# A helical minibinder against a Verrucomicrobiota carrier domain

The site on this carrier domain-containing protein from a Verrucomicrobiota bacterium posed a mixed chemical problem. Leucine, valine and proline side chains lay close to acidic and hydroxyl-bearing residues, on helices and adjoining loops. A binder had to cover the nonpolar surface without depriving the polar groups of partners.

Target sequence: MELVVNAVADERGTQEIKGRIRQFVAQTLLFNEQDYPFENADSFLQKGVIDSLGVVELVTFVSQEFGVQVNPSEVTPENFDSVDQLAGYIHRKLAQERGGNCAGS

Starting binder sequence: SRRRRRRFFRAVLRLVSTFYERVRRAGNPSSREKFRELMRPFFSFFRREKDRLADASPEAPERYLRRLRRLLSKLYAELVSQ

Predicted starting complex, target first:
Amino acid sequence: MELVVNAVADERGTQEIKGRIRQFVAQTLLFNEQDYPFENADSFLQKGVIDSLGVVELVTFVSQEFGVQVNPSEVTPENFDSVDQLAGYIHRKLAQERGGNCAGS
Amino acid sequence: SRRRRRRFFRAVLRLVSTFYERVRRAGNPSSREKFRELMRPFFSFFRREKDRLADASPEAPERYLRRLRRLLSKLYAELVSQ
């Protein structure tokens, strides 16, 4: 039952994750900007939103804000270089870690 | 230039190595592994941008190194105090 509800709610949950990422980046990394000024698909590195130091801050934010364990091998441009990619990564990690941790192996 | 790029890259490596040694001496095995885990994504992204960073302005490498030192100091304090 909960997994079926989560499947229907996945898009809503993903939009909330995107909102949190946009707010963190705008307010913390872009010097208190009111709104994130780029598109969700825009590259963080190409737009100058973050650099290699900002990615470490972003990994820390993801771990603390969402409670996911970020594997170093997963910190790649495919997962971390845009709001869309990062939100997708977080959503997948939440689904994986909830299932794995709850299974109690 | 190539010389500026090399100096910048070496300075970054030296600074990270200095803080790794501090973590190794003051921390436990878990602290060392956590430091390494964070440095992997750092270098993955740094590798892509290092030449641009070195060439952005005459002051950019020095500003970057100051920011890196602050980040590493924060990480050290968090890892050793835990």

The starting design, an 82-residue minibinder, met the target with its second and third helices and served as the first lead. Each candidate was made from the current lead and compared with it. All structures and effects on binding described here were computed, and none was tested by experiment.

## 1. Glutamate 49 to histidine

Replacing glutamate 49 with histidine was predicted to impair binding severely. Glu49, on the binder's second helix, had hydrogen-bonded to the target's Ser52, including its backbone, despite lying near the like-charged Asp51. The histidine candidate had no reliable modeled placement, suggesting that those bonds were worth more than relief from the repulsion.

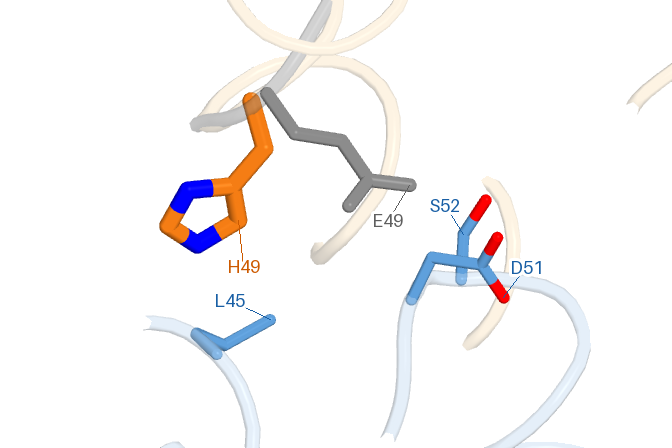
Glutamate 49 to histidine near Leu45, Asp51 and Ser52, with the old side chain gray, the new one orange and target residues blue. Only one of the repeated predictions is pictured each time, with dashes for its possible hydrogen bonds; only those that persist from model to model count as bonds in the text.

## 2. Phenylalanine 42 to leucine

Changing phenylalanine 42 to leucine left predicted binding about the same, and the lead was retained. From the second helix, the ring had rested against the target's Ser52, Leu53 and Val56. Leucine lost Ser52 but kept the hydrophobic partners, which apparently sufficed.

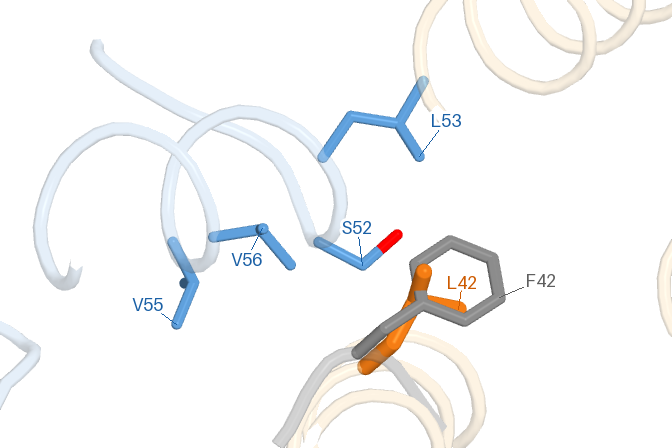
Phenylalanine 42 to leucine beside the target's Ser52, Leu53, Val55 and Val56.

## 3. Phenylalanine 46 to glutamine

The candidate carrying phenylalanine 46 to glutamine came out behind in the prediction. This second-helix residue had only grazed the target's Ser52, yet with glutamine the complex could not be modeled confidently. So marginal a contact did not explain the loss; the ring may have supported the binder's own fold.

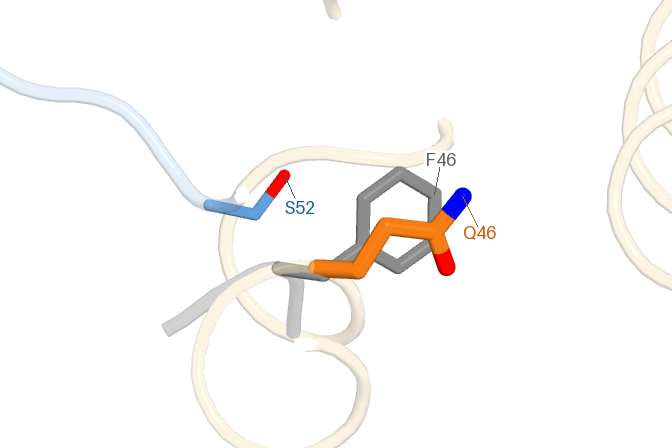
Phenylalanine 46 to glutamine near the target's Ser52.

## 4. Replacements at positions 41, 42 and 68

Together, proline 41 to asparagine, phenylalanine 42 to tyrosine and leucine 68 to serine underperformed badly in silico. Pro41 had touched the target's Pro72 and Val75, while Phe42 and the third helix's Leu68 both met its Leu53. No dependable arrangement emerged. Each replacement brought a polar group to a largely nonpolar contact, a plausible cost that could not be assigned to any one of them.

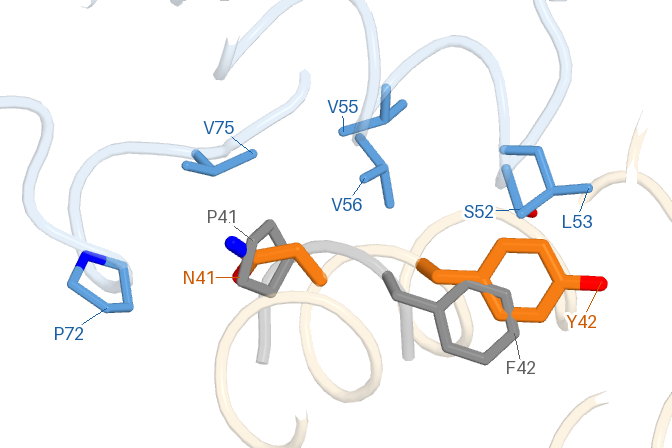
Phenylalanine 42 to tyrosine and proline 41 to asparagine, with the target's Ser52, Leu53, Val55, Val56, Pro72 and Val75.

## 5. Arginine 48 to lysine

With arginine 48 changed to lysine, the candidate was level with the lead by the score and was not adopted. The arginine had leaned from the second helix onto the target's Pro77, whereas lysine made no lasting contact. That interaction therefore seemed dispensable.

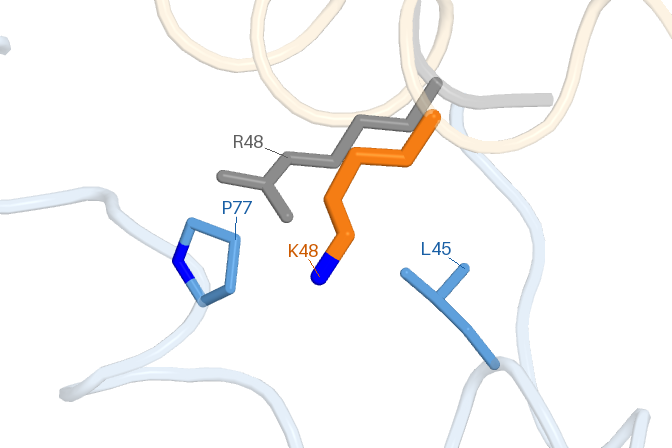
Arginine 48 to lysine near the target's Leu45 and Pro77.

## 6. Replacements at positions 48, 67 and 68

Combining arginine 48 to lysine, arginine 67 to alanine and leucine 68 to tyrosine was expected to reduce affinity sharply. On the third helix, Arg67 had formed a salt bridge with the target's Asp51 and joined Leu68 against its Leu53. The candidate's position on the target was uncertain. Since lysine alone had been tolerated, suspicion fell on the missing salt bridge, the bulkier tyrosine, or both.

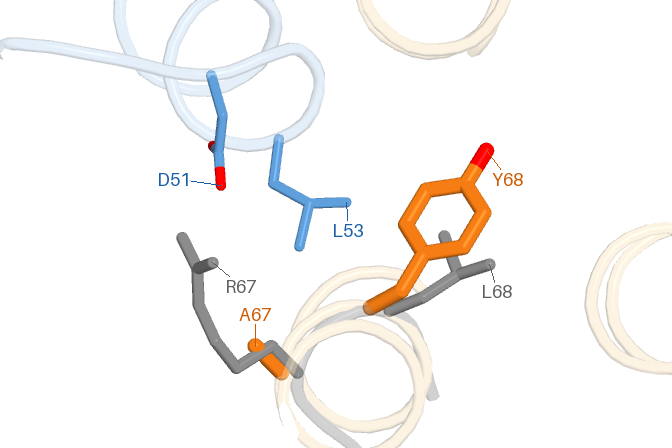
Arginine 67 to alanine and leucine 68 to tyrosine, laid onto the earlier design's pose beside the target's Asp51 and Leu53.

## 7. Arginine 40 to glutamate

The replacement of arginine 40 with glutamate came out ahead in the prediction and gave a new lead. Both side chains lay against the target's Pro72 from the second helix, so the contacts did not account for the gain. Removing a positive charge from an arginine-rich binder may have helped.

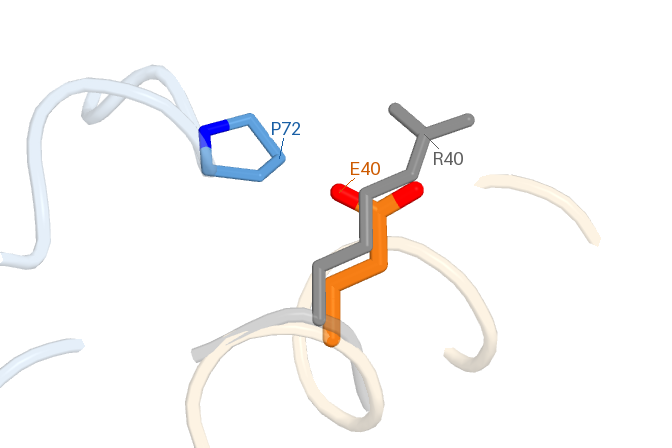
Arginine 40 to glutamate beside the target's Pro72.

## 8. Proline 41 to aspartate

Proline 41 to aspartate was inferior by the score. In the current lead, proline touched the target's Val75, and aspartate did likewise. The difference was probably chemical: a carboxylate pressed against valine gives up water without gaining a polar partner.

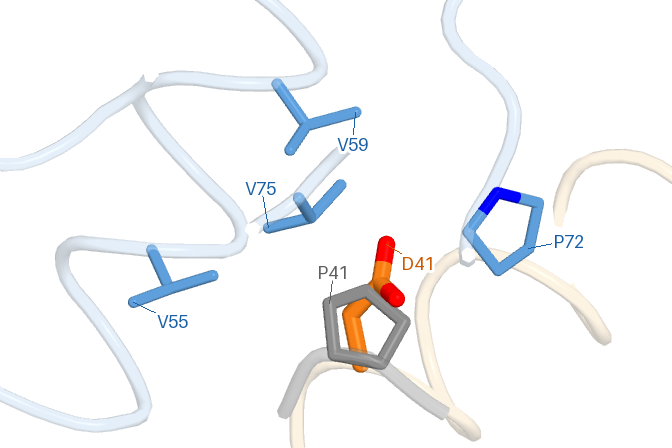
Proline 41 to aspartate among the target's Val55, Val59, Pro72 and Val75.

## 9. Glutamate 49 to leucine

A large loss of affinity was predicted for glutamate 49 to leucine. Leucine's side chain could not reproduce the hydrogen bonds to the target's Ser52, and no trustworthy complex was obtained. Together with the histidine result, this pointed to a need for glutamate's particular reach and hydrogen-bond acceptors.

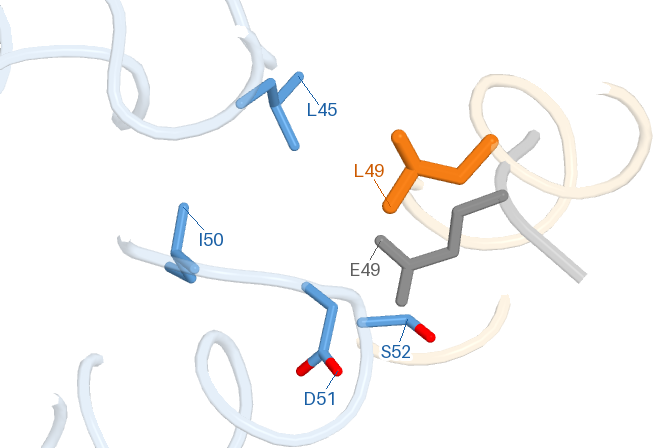
Glutamate 49 to leucine near the target's Leu45, Ile50, Asp51 and Ser52.

## 10. Arginine 67 to tyrosine

Exchanging arginine 67 for tyrosine put the candidate far behind in the prediction. Arginine had offered a charged tip to the target's Asp51 and a hydrocarbon stem to Leu53. Tyrosine could supply nonpolar surface but no positive charge, and the model found no convincing placement. The salt bridge was the likely missing element.

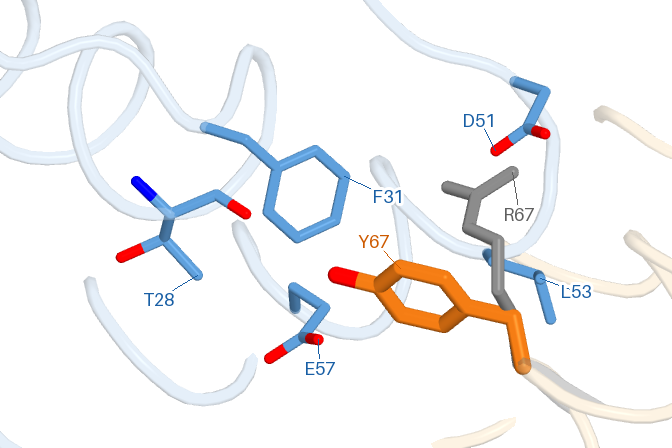
Arginine 67 to tyrosine, laid onto the earlier design's pose near the target's Thr28, Phe31, Asp51, Leu53 and Glu57.

## 11. Glutamate 78 to leucine

Glutamate 78 to leucine was expected to enhance affinity, and this candidate became the lead. Near the end of the third helix, glutamate had only brushed the target's Thr60 and Gln64. Leucine settled against Gln64, probably because an uncharged side chain could cover its methylene groups at a lower cost in lost hydration.

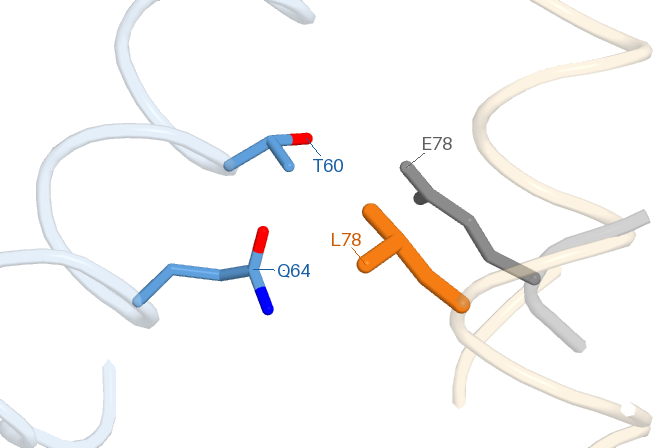
Glutamate 78 to leucine beside the target's Thr60 and Gln64.

## 12. Phenylalanine 45 to tryptophan

Enlarging phenylalanine 45 to tryptophan made no appreciable difference in silico, so the lead stood. From the second helix, phenylalanine had contacted the target's Leu45, Ile50, Ser52 and Val55. Tryptophan kept these except Ile50, while the binder's Pro41 regained contact with the target's Pro72. The larger ring was accommodated without evident benefit.

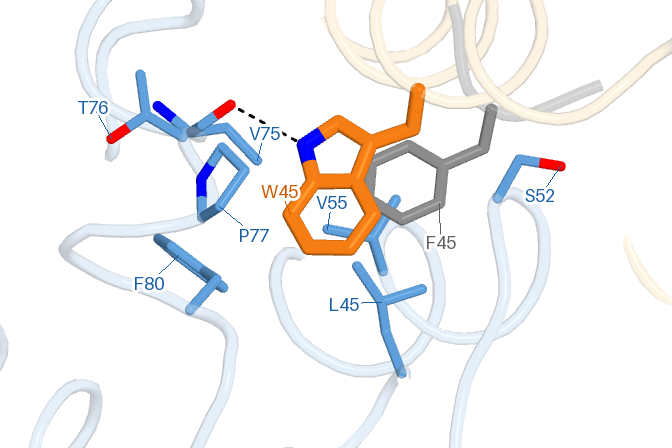
Phenylalanine 45 to tryptophan among the target's Leu45, Ser52, Val55, Val75, Thr76, Pro77 and Phe80.

## 13. Replacements at positions 41, 45 and 52

Proline 41 to isoleucine, phenylalanine 45 to tryptophan and arginine 52 to alanine were jointly predicted to improve binding greatly, and all were carried forward. Where proline had met the target's Val55 and Val75, isoleucine reached Val59, Pro72 and Val75. Trp45 kept phenylalanine's partners, added the target's Thr76, Pro77 and Phe80, and hydrogen-bonded to the backbone of Val75. The binder's position 52 had no persistent contact before or after.

Tryptophan alone had been neutral, so its better fit appeared to depend on the accompanying replacements. Isoleucine, one helical turn away, might have helped seat the ring, and removing proline might have regularized the helix. Neither its share nor alanine's was isolated.

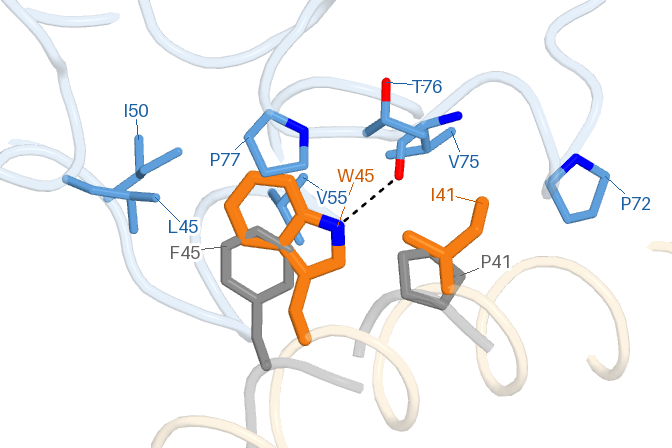
Phenylalanine 45 to tryptophan and proline 41 to isoleucine, with the target's Leu45, Ile50, Val55, Pro72, Val75, Thr76 and Pro77.

## 14. Glutamate 33 to arginine

Changing glutamate 33 to arginine neither raised nor lowered predicted affinity appreciably, and the replacement was not kept. Neither residue engaged the target consistently from this part of the second helix, which probably explained the tolerance of a charge reversal.

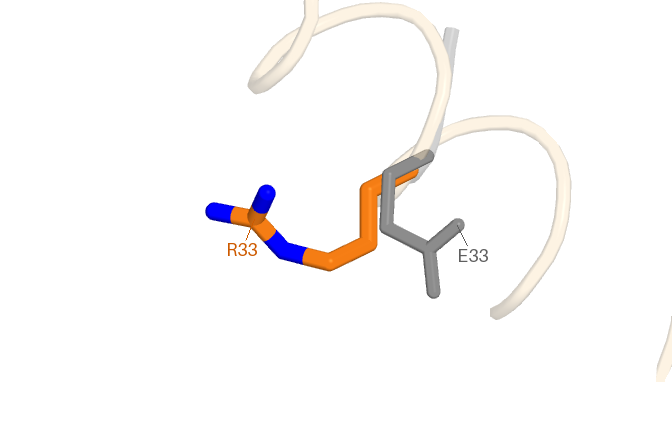
Glutamate 33 to arginine, with no target residue close enough to be drawn.

## 15. Leucine 71 to tyrosine

The leucine 71 to tyrosine candidate underperformed in silico. Tyrosine preserved this third-helix position's contacts with the target's Leu53, Val56 and Glu57 and added a hydrogen bond to Thr60. Elsewhere, the binder's Ile41 gained the target's Val56, but Glu49 lost its packing against Ser52. The bulkier ring may have shifted the interface at a cost the new bond did not repay.

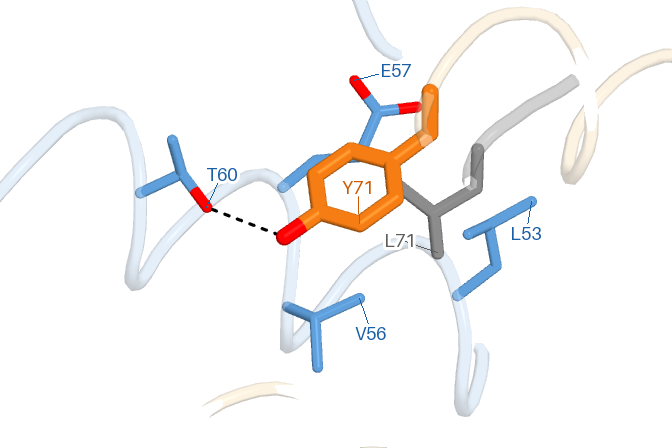
Leucine 71 to tyrosine beside the target's Leu53, Val56, Glu57 and Thr60.

## 16. Replacements at positions 64, 67 and 71

Tyrosine 64 to leucine, arginine 67 to histidine and leucine 71 to isoleucine made a candidate far inferior by the score. All still touched the target's Leu53 from the third helix, but Tyr64's hydrogen bond to Ser52, Arg67's salt bridge to Asp51 and Leu71's contact with Val56 disappeared. The binder's Trp45 and Leu78 also lost the target's Pro77 and Gln64, respectively, although Ile41 gained Val55. Individual effects were inseparable, but covering Leu53 seemed insufficient without the polar links.

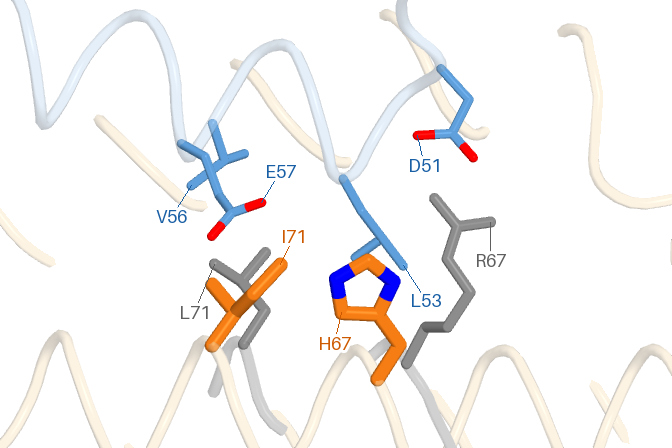
Leucine 71 to isoleucine and arginine 67 to histidine, with the target's Asp51, Leu53, Val56 and Glu57.

## 17. Isoleucine 41 to glutamine

Isoleucine 41 to glutamine was predicted to impair binding substantially. Glutamine retained the target's Val75 but lost Val59 and Pro72. The binder's Glu40 also left Pro72, and Trp45 lost both its Thr76 contact and its hydrogen bond to the Val75 backbone. This supported the inference that a hydrophobic residue at 41 helped position the tryptophan.

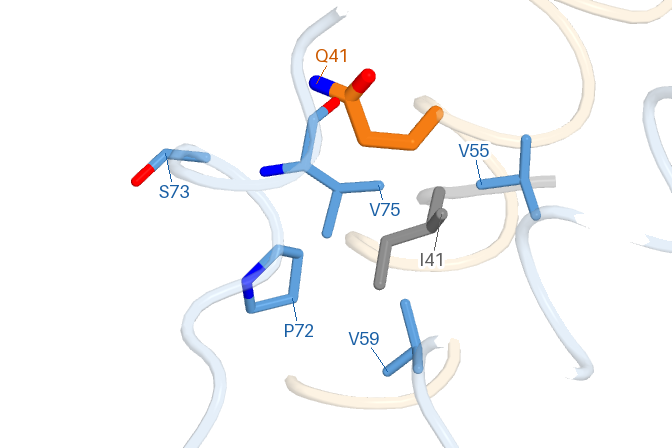
Isoleucine 41 to glutamine among the target's Val55, Val59, Pro72, Ser73 and Val75.

## 18. Glutamate 40 to methionine

Glutamate 40 to methionine finished about even with the lead in the prediction and was not adopted. Methionine made only glancing contact with the target's Pro72, against which glutamate had rested. The earlier gain here may thus have owed more to losing arginine than to acquiring a negative charge.

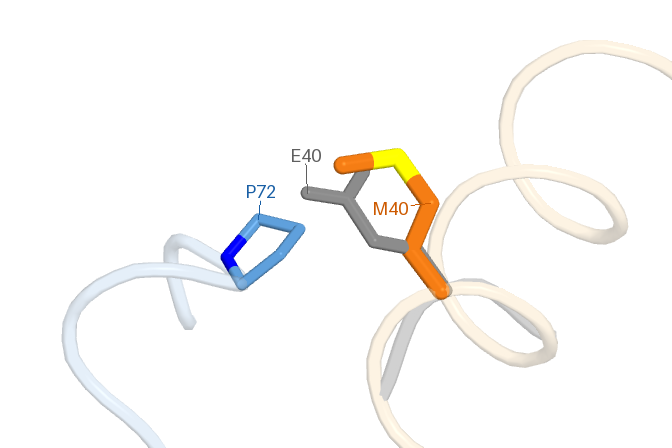
Glutamate 40 to methionine beside the target's Pro72.

## The resulting design

The best design overall was candidate 13, which carried Glu40, Ile41, Trp45, Ala52 and Leu78 as its replacements. It came out far ahead of the starting binder in the prediction, with a confidently modeled interface.

Final binder sequence: SRRRRRRFFRAVLRLVSTFYERVRRAGNPSSREKFRELMEIFFSWFRREKDALADASPEAPERYLRRLRRLLSKLYALLVSQ

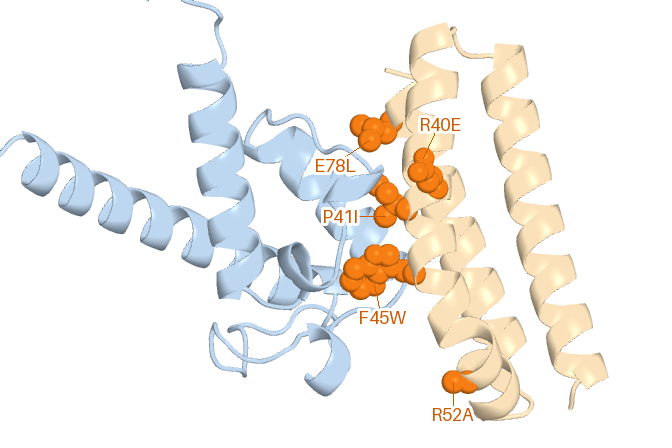
The final complex, with the target pale blue, the binder pale orange and side chains that differ from the start shown as orange spheres.

## What the predictions favored at this site

The predictions favored a hydrophobic surface with well-placed polar partners. On the second helix, Ile41 covered the target's Val59, Pro72 and Val75, while Trp45 spanned the surface from the target's Leu45 to Pro77 and Phe80 and bonded to the Val75 backbone. Position 42 accepted phenylalanine or leucine against the target's Leu53 and Val56. On the third helix, leucines at 68 and 71 covered Leu53, and leucine was preferred to glutamate at 78, against the target's Gln64.

The polar partners were the binder's Glu49 for the target's Ser52 and Arg67 for Asp51. Tyr64 also bonded to Ser52 and Lys74 paired with the target's Glu57, though neither was tested alone. Position 40 did better with glutamate or methionine than with arginine, while 33 and 48 tolerated the replacements tried.

The models argued against giving up Glu49 or Arg67, placing polar side chains at 41 or 46, and enlarging Leu71 to tyrosine, even for an extra hydrogen bond.